# Designing a minibinder for bacterial 2-oxoisovalerate dehydrogenase subunit alpha

Target sequence: MAIAREAEPVGSLSEVKEAGLDREDLLGIYRNLLITRGVEERGHILYRQGKIPGSFYTGRGNEAAAVGVATAMRSDDVGTPLHRDMGVHIVRGVEPWRIFAQYMGREDGPTRGKDGNVHMADMRLGLIAMVSHLPAMLPVAVGAALAFRIREERRVALGWFGEGSSARGDVHESMTFAGTRKLPVVFVCDNNQWAYSTPTHLEYATEHVADRAQSYGFEGVVVDGTDVLAVYREAKRAIEKAREGGGPTLVECLTLRMEGHAVHDDAFYVPKPMFEAWAASDPLERFRTWLRENASMTDDEEDEIGAGVKKLLNDALQRAEDSPMPDPSELLDGVYATPEDLDTPHHK

Starting minibinder: SKYEKLEEEVEEFIEEVEDDDDDDEDDYSKTKVKLRILLSPLFFLSNPEDVEKVERFLEVDKKIIFSDEDDDLDELIEMVLEFMEEIKKED

Predicted starting complex, target first:
Amino acid sequence: MAIAREAEPVGSLSEVKEAGLDREDLLGIYRNLLITRGVEERGHILYRQGKIPGSFYTGRGNEAAAVGVATAMRSDDVGTPLHRDMGVHIVRGVEPWRIFAQYMGREDGPTRGKDGNVHMADMRLGLIAMVSHLPAMLPVAVGAALAFRIREERRVALGWFGEGSSARGDVHESMTFAGTRKLPVVFVCDNNQWAYSTPTHLEYATEHVADRAQSYGFEGVVVDGTDVLAVYREAKRAIEKAREGGGPTLVECLTLRMEGHAVHDDAFYVPKPMFEAWAASDPLERFRTWLRENASMTDDEEDEIGAGVKKLLNDALQRAEDSPMPDPSELLDGVYATPEDLDTPHHK
Amino acid sequence: SKYEKLEEEVEEFIEEVEDDDDDDEDDYSKTKVKLRILLSPLFFLSNPEDVEKVERFLEVDKKIIFSDEDDDLDELIEMVLEFMEEIKKED
Repeated sequence: MAIAREAEPVGSLSEVKEAGLDREDLLGIYRNLLITRGVEERGHILYRQGKIPGSFYTGRGNEAAAVGVATAMRSDDVGTPLHRDMGVHIVRGVEPWRIFAQYMGREDGPTRGKDGNVHMADMRLGLIAMVSHLPAMLPVAVGAALAFRIREERRVALGWFGEGSSARGDVHESMTFAGTRKLPVVFVCDNNQWAYSTPTHLEYATEHVADRAQSYGFEGVVVDGTDVLAVYREAKRAIEKAREGGGPTLVECLTLRMEGHAVHDDAFYVPKPMFEAWAASDPLERFRTWLRENASMTDDEEDEIGAGVKKLLNDALQRAEDSPMPDPSELLDGVYATPEDLDTPHHK
Repeated sequence: SKYEKLEEEVEEFIEEVEDDDDDDEDDYSKTKVKLRILLSPLFFLSNPEDVEKVERFLEVDKKIIFSDEDDDLDELIEMVLEFMEEIKKED
């Protein structure tokens, strides 16, 4: 395609059902959005309490992009999410208490906490997520896809990168290698500088990062990353194309940065209409409204889901604060990677 | 064997490296990325549930990531190729 396709919003429940989601799946997506935000909100509190060594960054505003893409993955697909993609970990079945423990318990543990290393247990969930400061893991995702081709497995690898990395040589080389071989890999661009920066033209010369996909021989798609259903639809389409031998797709999710960088807040003044646009673009509020209008979510259901998530996260935080540092024998315990940990709402 | 198709890709890679003019810094960065792409299938073709192998793979991948122009590229390639042979033999 000469120019990336700009995806349409999802308009109806029937469109969603055609994409493979029933009502219970939709409520599960909402739950996962709430869990994702709730984990990062509690992480922010832990950071302010001095309980998280090093830097702390949240993916606020990026929840629908992460949850939407991950919901489209099969359990045997793999991914290399970024630190702003907490929703991918949540959808894939990483327990919140493990995330809180990773936030807090790395000063004296084997992983030290500084890098947020992904261990063997996460591999049973198909997650290869290295430390937030490491370069994008696109070469690893492409290598996974090559292995799937070699084994003749109908599995797909997903590689995430940020728009700020889009000019990097590893992005270029990864996409060239995958495109020329039509490998079963989907590239996901998290573009979340939309609201704060001057136009992103300083990072890439095209209107969208996804416009570059044609130069590598595959399709580019731009989707509103605050619309979890549109993200799911486009990710599902890209993933199933890759699974069927149709090659890669570059899916660019446009999001808004909903929190300022308190350490990096400068004299830049953000106009009031821009703040209002950010509030109107909250992916959680957007999907909540859609569920009430299109899927008959009741006040009772909404309250029950919210209360359940609050209890889940508070219990998980308490468990993480009470847990001792793991020793080598506890690191080999498979409890956190059981088949039940892989069952997400979309699998049930 | 399950490694034969990977070995074909590796052989083509080695030929490309030997055929390139050597003085371009883009070749160093390009070679590192291709090396990582070719290393990663080994992890998925072997036993990824073997915790020791996973940790060894991650350590090798980190060495590739953190190498720079001051490091001997030929030595890096040899280290990765030796690691790949070790994993294949252990299978």

All structures and binding changes described here come from computer prediction, not from laboratory measurement.

## Contacts along the binder's helices

The first round makes Glu9→Val/Asp61→Leu, and predicted affinity falls sharply. Glu9, in the binder's first helix, forms a salt bridge with the target's Arg181, while Asp61, in the third, only grazes the target's Met137 and Val140. Neither hydrophobic replacement finds a lasting partner, and the binder docks differently. Losing the charge pair may contribute, but the two changes cannot be separated.

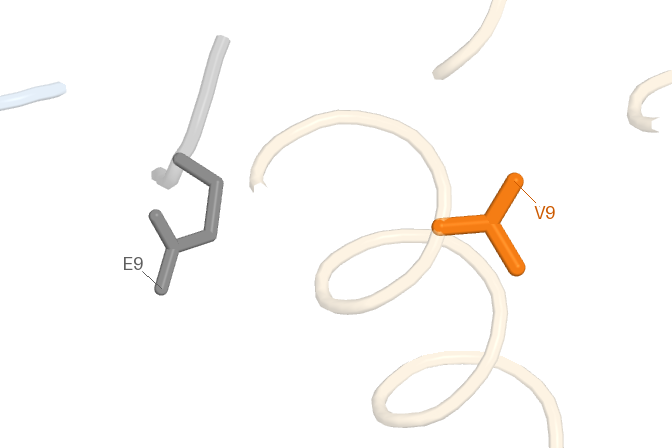
Glu9→Val, with the old binder laid onto the new pose and no target residue near enough to draw; close-ups show old side chains in gray, new ones in orange and target residues in blue. Dashes in these pictures mark polar contacts in a single prediction; the text follows the consensus of the predictions, so the two can differ.

Arg36→Leu, in the binder's second helix, is predicted to weaken binding greatly. Arginine rests against the target's Pro139. Leucine keeps that contact and adds the target's Val140, but the binder moves on the surface. An extra hydrophobic contact is no guarantee of a better fit, and arginine's length or charge may help set the binder's position.

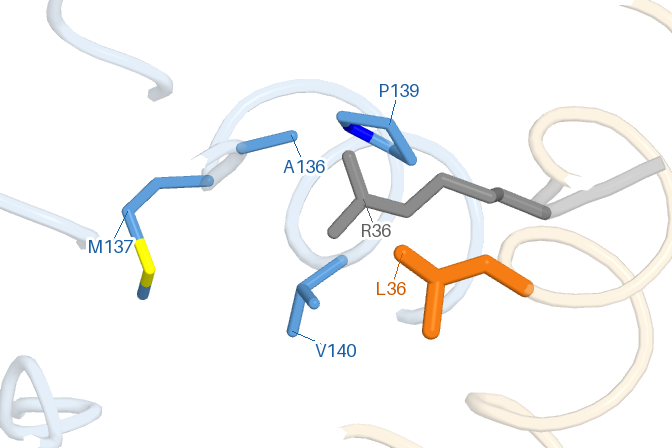
Arg36→Leu beside the target's Ala136, Met137, Pro139 and Val140.

With Lys5→Glu/Leu45→Val, the modelled interface deteriorates. In the first helix, Glu5 keeps the lysine's contact with the target's Ile150 and adds a salt bridge to its Arg149. In the second, Val45 still touches the target's Ala147 and Arg151 but loses the backbone hydrogen bond to Arg151 seen with leucine. Whichever change is responsible, a new salt bridge is not enough to make the pair pay off.

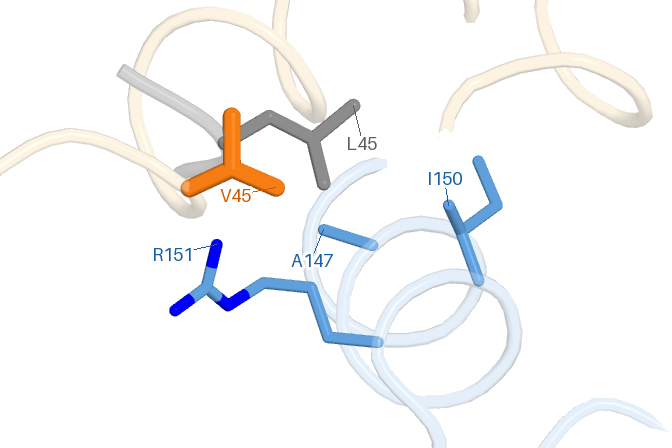
Leu45→Val near the target's Ala147, Ile150 and Arg151.

Ile65→Glu is predicted to be harmful. This residue in the binder's third helix trades contact with the target's Pro135 for contact with its Leu134. Both are nonpolar, so the carboxylate probably sheds some water without gaining a charged partner.

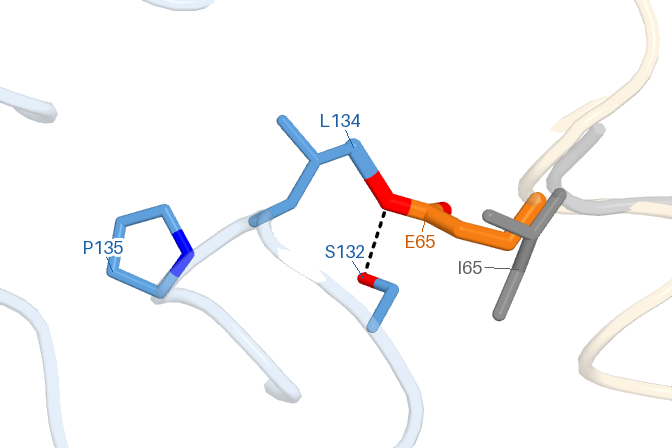
Ile65→Glu beside the target's Ser132, Leu134 and Pro135.

Leu45→Val/Phe66→Met leaves predicted affinity about the same, and the starting design remains the current lead. Val45 touches the target's Arg151 but gives up both the hydrogen bond and the contact with its Ala147. In the third helix, Phe66 only brushes the target's Leu134, whereas Met66 settles against its His133. The binder slides a little, and its Glu49 meets the target's Arg124. Valine at 45 is therefore tolerable in this setting, perhaps because the new contacts offset the losses.

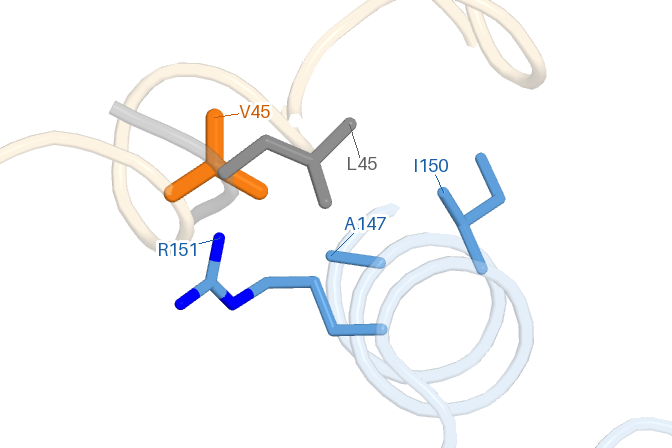
Leu45→Val with the target's Ala147, Ile150 and Arg151.

After Val33→Gln/Arg36→Tyr, the binder is predicted to bind far more weakly. In the current lead, Val33 in the second helix sits against the target's Pro139, Asp170 and Glu173, and Arg36 shares Pro139. The variant cannot be placed reliably on the target, so its contacts offer no explanation.

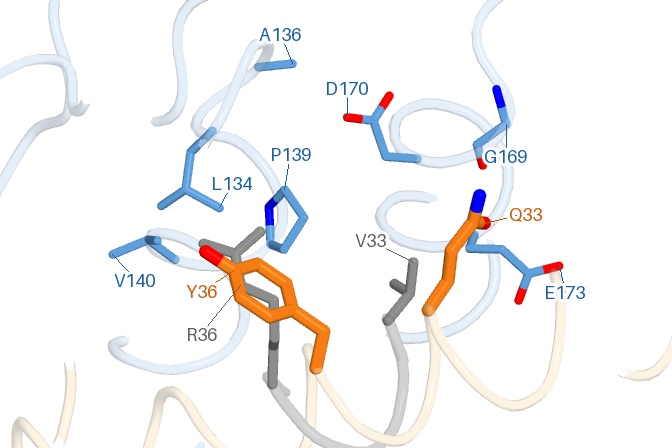
Val33→Gln/Arg36→Tyr with target residues including Pro139, Val140, Asp170 and Glu173.

## The hydrophobic patch around the target's Ala144

Predicted affinity falls with Phe44→Ile. The phenylalanine, near the end of the binder's second helix, lies against the target's Met123, Ile128 and Ala144. Isoleucine keeps the latter two and picks up the target's Ala147 and Phe148, but no longer reaches Met123. The site seems to reward the reach and flat shape of a ring, beyond hydrophobicity alone.

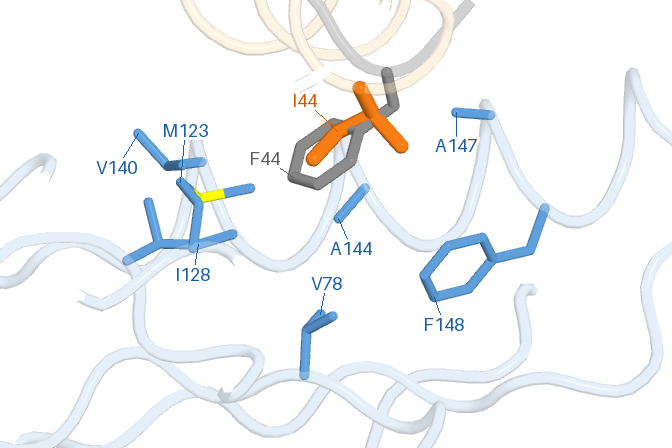
Phe44→Ile among target residues including Met123, Ile128, Ala144 and Phe148.

Phe44→Leu/Glu49→Ser is predicted to weaken binding. Leu44 touches the target's Ala144 and Ala147 and makes a backbone hydrogen bond to its Arg151, but lets go of its Met123 and Ile128. The binder's Leu45 also loses the target's Ala147. Loop position 49 is at the margin of the interface with either side chain, so the missing ring is the likelier cause.

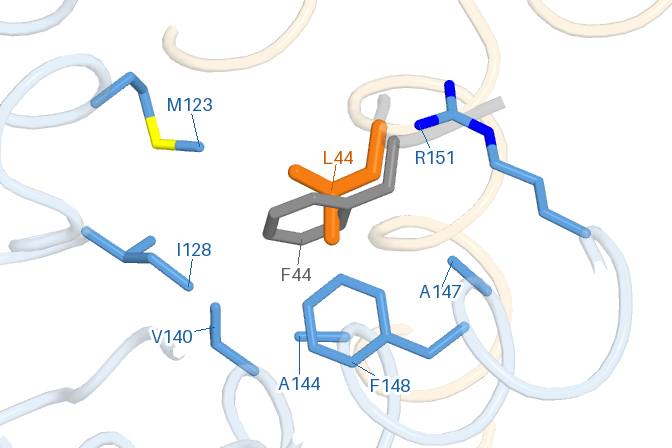
Phe44→Leu among target residues including Met123, Ile128, Ala144, Ala147 and Arg151.

Pro41→Ala is predicted to strengthen binding, and this variant becomes the current lead. Proline, within the binder's second helix, touches the target's Gly143, Leu146 and Ala147; alanine keeps Gly143 and Leu146. The binder's Ser40 gains a hydrogen bond to the backbone of the target's Val140, its Phe57 reaches that valine, and its Leu6 meets the target's Ile150. Alanine is small and restores the backbone NH that proline lacks, which may let the helix seat more snugly. The salt bridge from the binder's Glu9 to the target's Arg181 disappears, so it is apparently dispensable here.

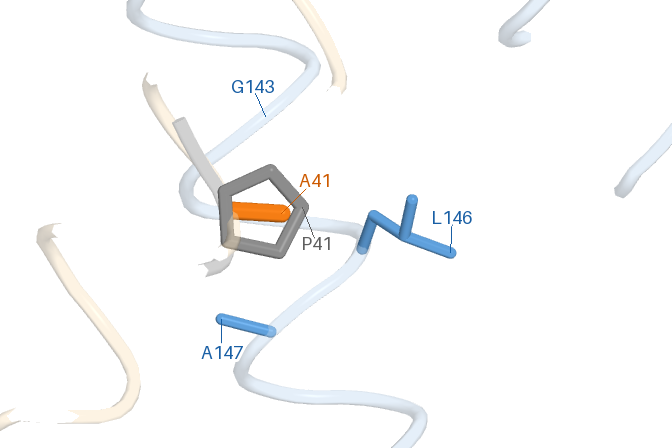
Pro41→Ala facing the target's Gly143, Leu146 and Ala147.

## The surface from the target's Pro139 to Glu173

The modelled interface deteriorates with Lys5→Arg/Arg36→Glu. The binder's Lys5 has no persistent contact in the current lead, and Arg5 reaches the target's Ile150. Glu36 touches the target's Pro139 as arginine does, but brings a negative charge near the target's Asp170. Repulsion is plausible, though unproven in a paired change. Leucine, tyrosine and glutamate at 36 all remove the positive charge, and all appear in designs predicted to bind more weakly.

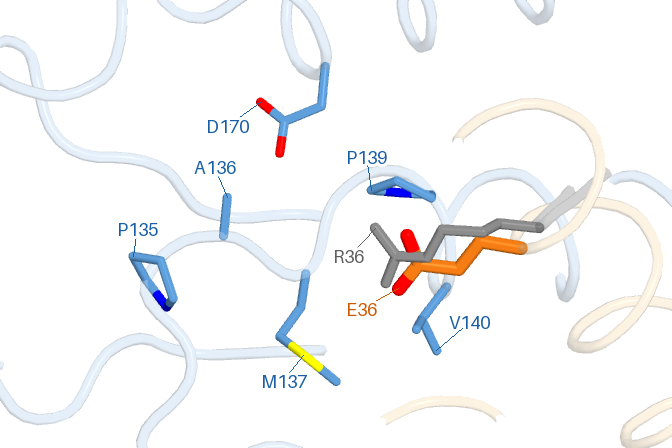
Arg36→Glu near target residues including Pro139, Val140 and Asp170.

With Val33→Ile/Phe43→Met, predicted affinity rises, and both changes join Ala41 in the current lead. Ile33 stays against the target's Asp170 and Glu173 but leaves its Pro139. Phe43, also in the second helix, leans on the target's Met123 and Ile128, whereas Met43 only skims its Ile128 and Val140. The binder's Phe44 adds the target's Phe148 and its Glu9 regains the salt bridge, while the recent Leu6 and Phe57 contacts lapse. A flexible residue at 43 may give the neighbouring ring room to settle, but neither change is tested alone.

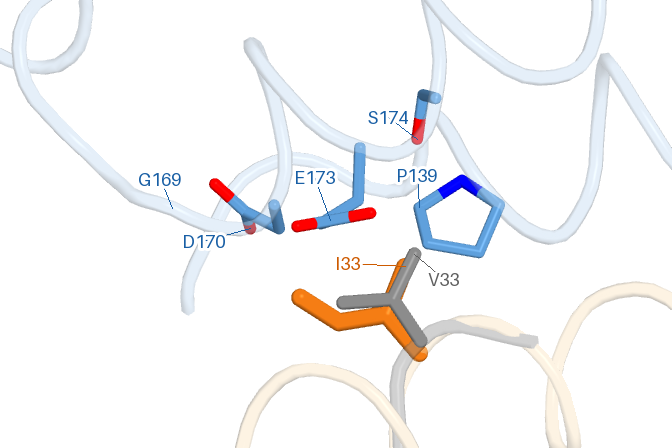
Val33→Ile beside the target's Pro139, Gly169, Asp170, Glu173 and Ser174.

## The end of the second helix and its loop

Asn47→Met is predicted to be very harmful. Neither side chain at this binder loop position holds on to the target, yet the binder moves, its Lys5 leaving the target's Ile150 and its Phe66 leaving the target's Leu134. Direct contacts do not explain this. Asparagine often stabilizes turns and helix ends, so it may be shaping the binder itself.

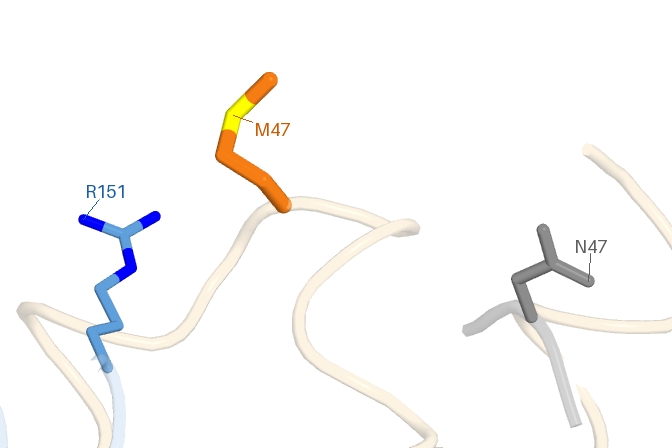
Asn47→Met near the target's Arg151, with the old binder laid onto the new pose.

Phe44→Leu/Leu76→Met brings a steep fall in predicted affinity. In the current lead, Phe44 nestles among the target's Val78, Met123, Ile128, Ala144 and Phe148. Leucine keeps only Ala144, adding a backbone hydrogen bond to the target's Arg151, and the binder's Ser40 loses its bond to the target's Val140. Position 76, in the fourth helix, has no lasting target contact before or after, which again points toward the missing ring.

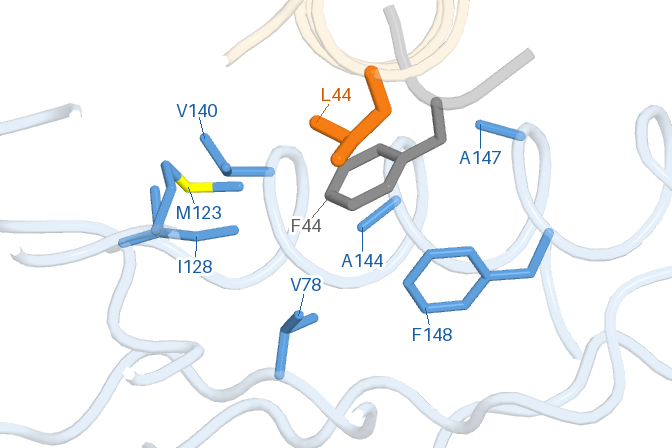
Phe44→Leu among target residues including Val78, Met123, Ile128, Ala144 and Phe148.

With Phe44→Ser/Glu59→His, the binder is predicted to bind much more weakly. Ser44 touches only the target's Ala144 and the binder is displaced, while position 59 in the third helix engages the target with neither side chain. A small polar residue probably leaves the hydrophobic pocket unfilled.

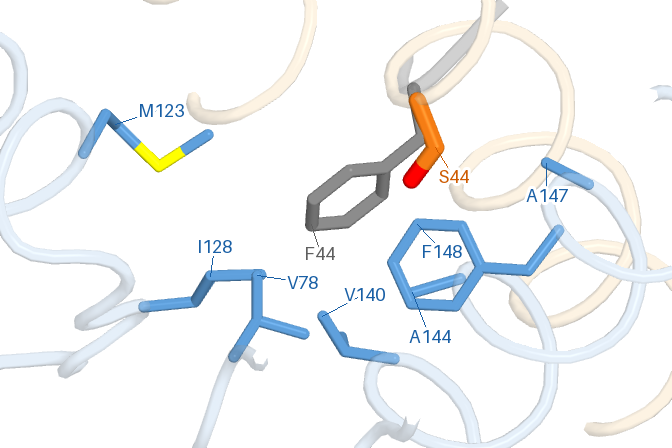
Phe44→Ser among target residues including Val78, Met123, Ile128, Ala144 and Phe148.

## The target's Phe177 and Gly143

Ile33→Asn/Ile37→Tyr is predicted to weaken binding. Asn33 stays by the target's Asp170 and forms a hydrogen bond with its Glu173. Tyr37, a turn further along the second helix, keeps isoleucine's contacts with the target's Pro139, Val142 and Phe177, and bonds to the backbone of its Glu173 and Ser174. However, the binder's Glu9, Lys30 and Lys34 lose their hold on the target's Arg181, Glu173 and Phe177, respectively. The new hydrogen bonds may not repay the cost of burying polar groups and fitting in a larger ring.

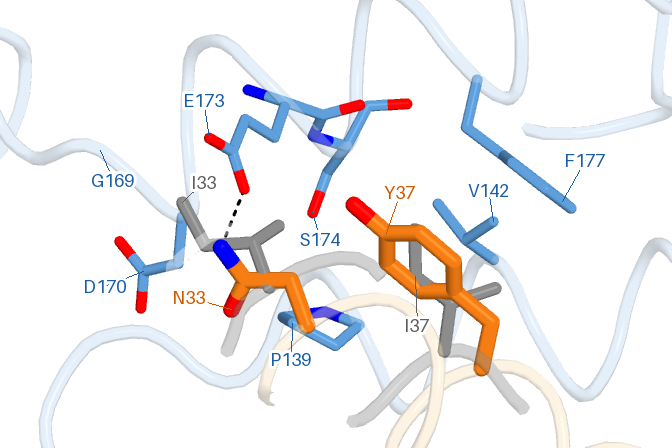
Ile33→Asn/Ile37→Tyr with target residues including Pro139, Val142, Glu173, Ser174 and Phe177.

Predicted affinity falls with Lys5→Phe/Ala41→Thr. Phe5 adds the target's Leu146 to the lysine's contact with its Ile150. Thr41 keeps alanine's contacts, bonds to the backbone of the target's Gly143 and touches its Ala147, while the binder's Glu9 and Lys34 lose their contacts near the target's Arg181. Threonine, like proline, is bulkier than alanine and may crowd this close approach between helices, although Phe5 could also be responsible.

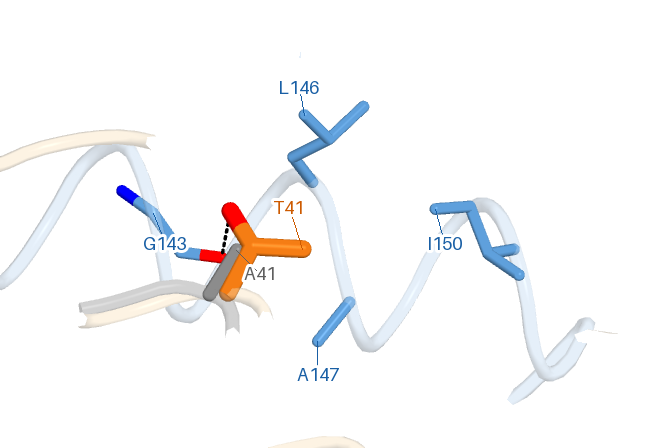
Ala41→Thr facing the target's Gly143, Leu146, Ala147 and Ile150.

## The resulting interface

The best design carries Val33→Ile/Pro41→Ala/Phe43→Met. It is predicted to bind much more tightly than the starting design, and its interface is modelled with confidence.

Final sequence: SKYEKLEEEVEEFIEEVEDDDDDDEDDYSKTKIKLRILLSALMFLSNPEDVEKVERFLEVDKKIIFSDEDDDLDELIEMVLEFMEEIKKED

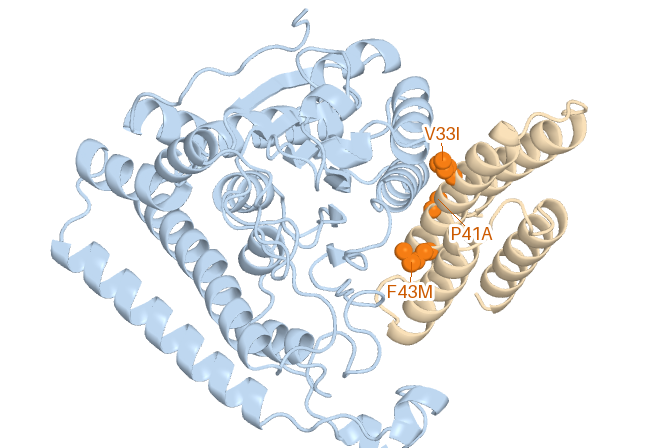
The final complex, with the target in pale blue, the binder in pale orange and the side chains that differ from the start as orange spheres.

The predictions favor a binder whose second helix lies closely along the target's helix from Pro139 to Arg151. On the binder, they favor phenylalanine at 44 to fill the hydrophobic pocket, a small alanine at 41 opposite the target's Gly143, and arginine at 36 beside the target's Pro139. Ser40 supplies a hydrogen bond to the target's backbone, and Leu45 covers the target's Ala147 and Ile150, though valine can be tolerated there. Isoleucine at 33 and methionine at 43 are favored as a pair, and branched nonpolar side chains appear to suit 37 and 65.

The predictions argue against shrinking Phe44, replacing Arg36, putting a negative charge at 65, or exchanging the loop's Asn47 for methionine. Added salt bridges and hydrogen bonds do not by themselves raise predicted affinity; this target appears to reward a close fit of shape more.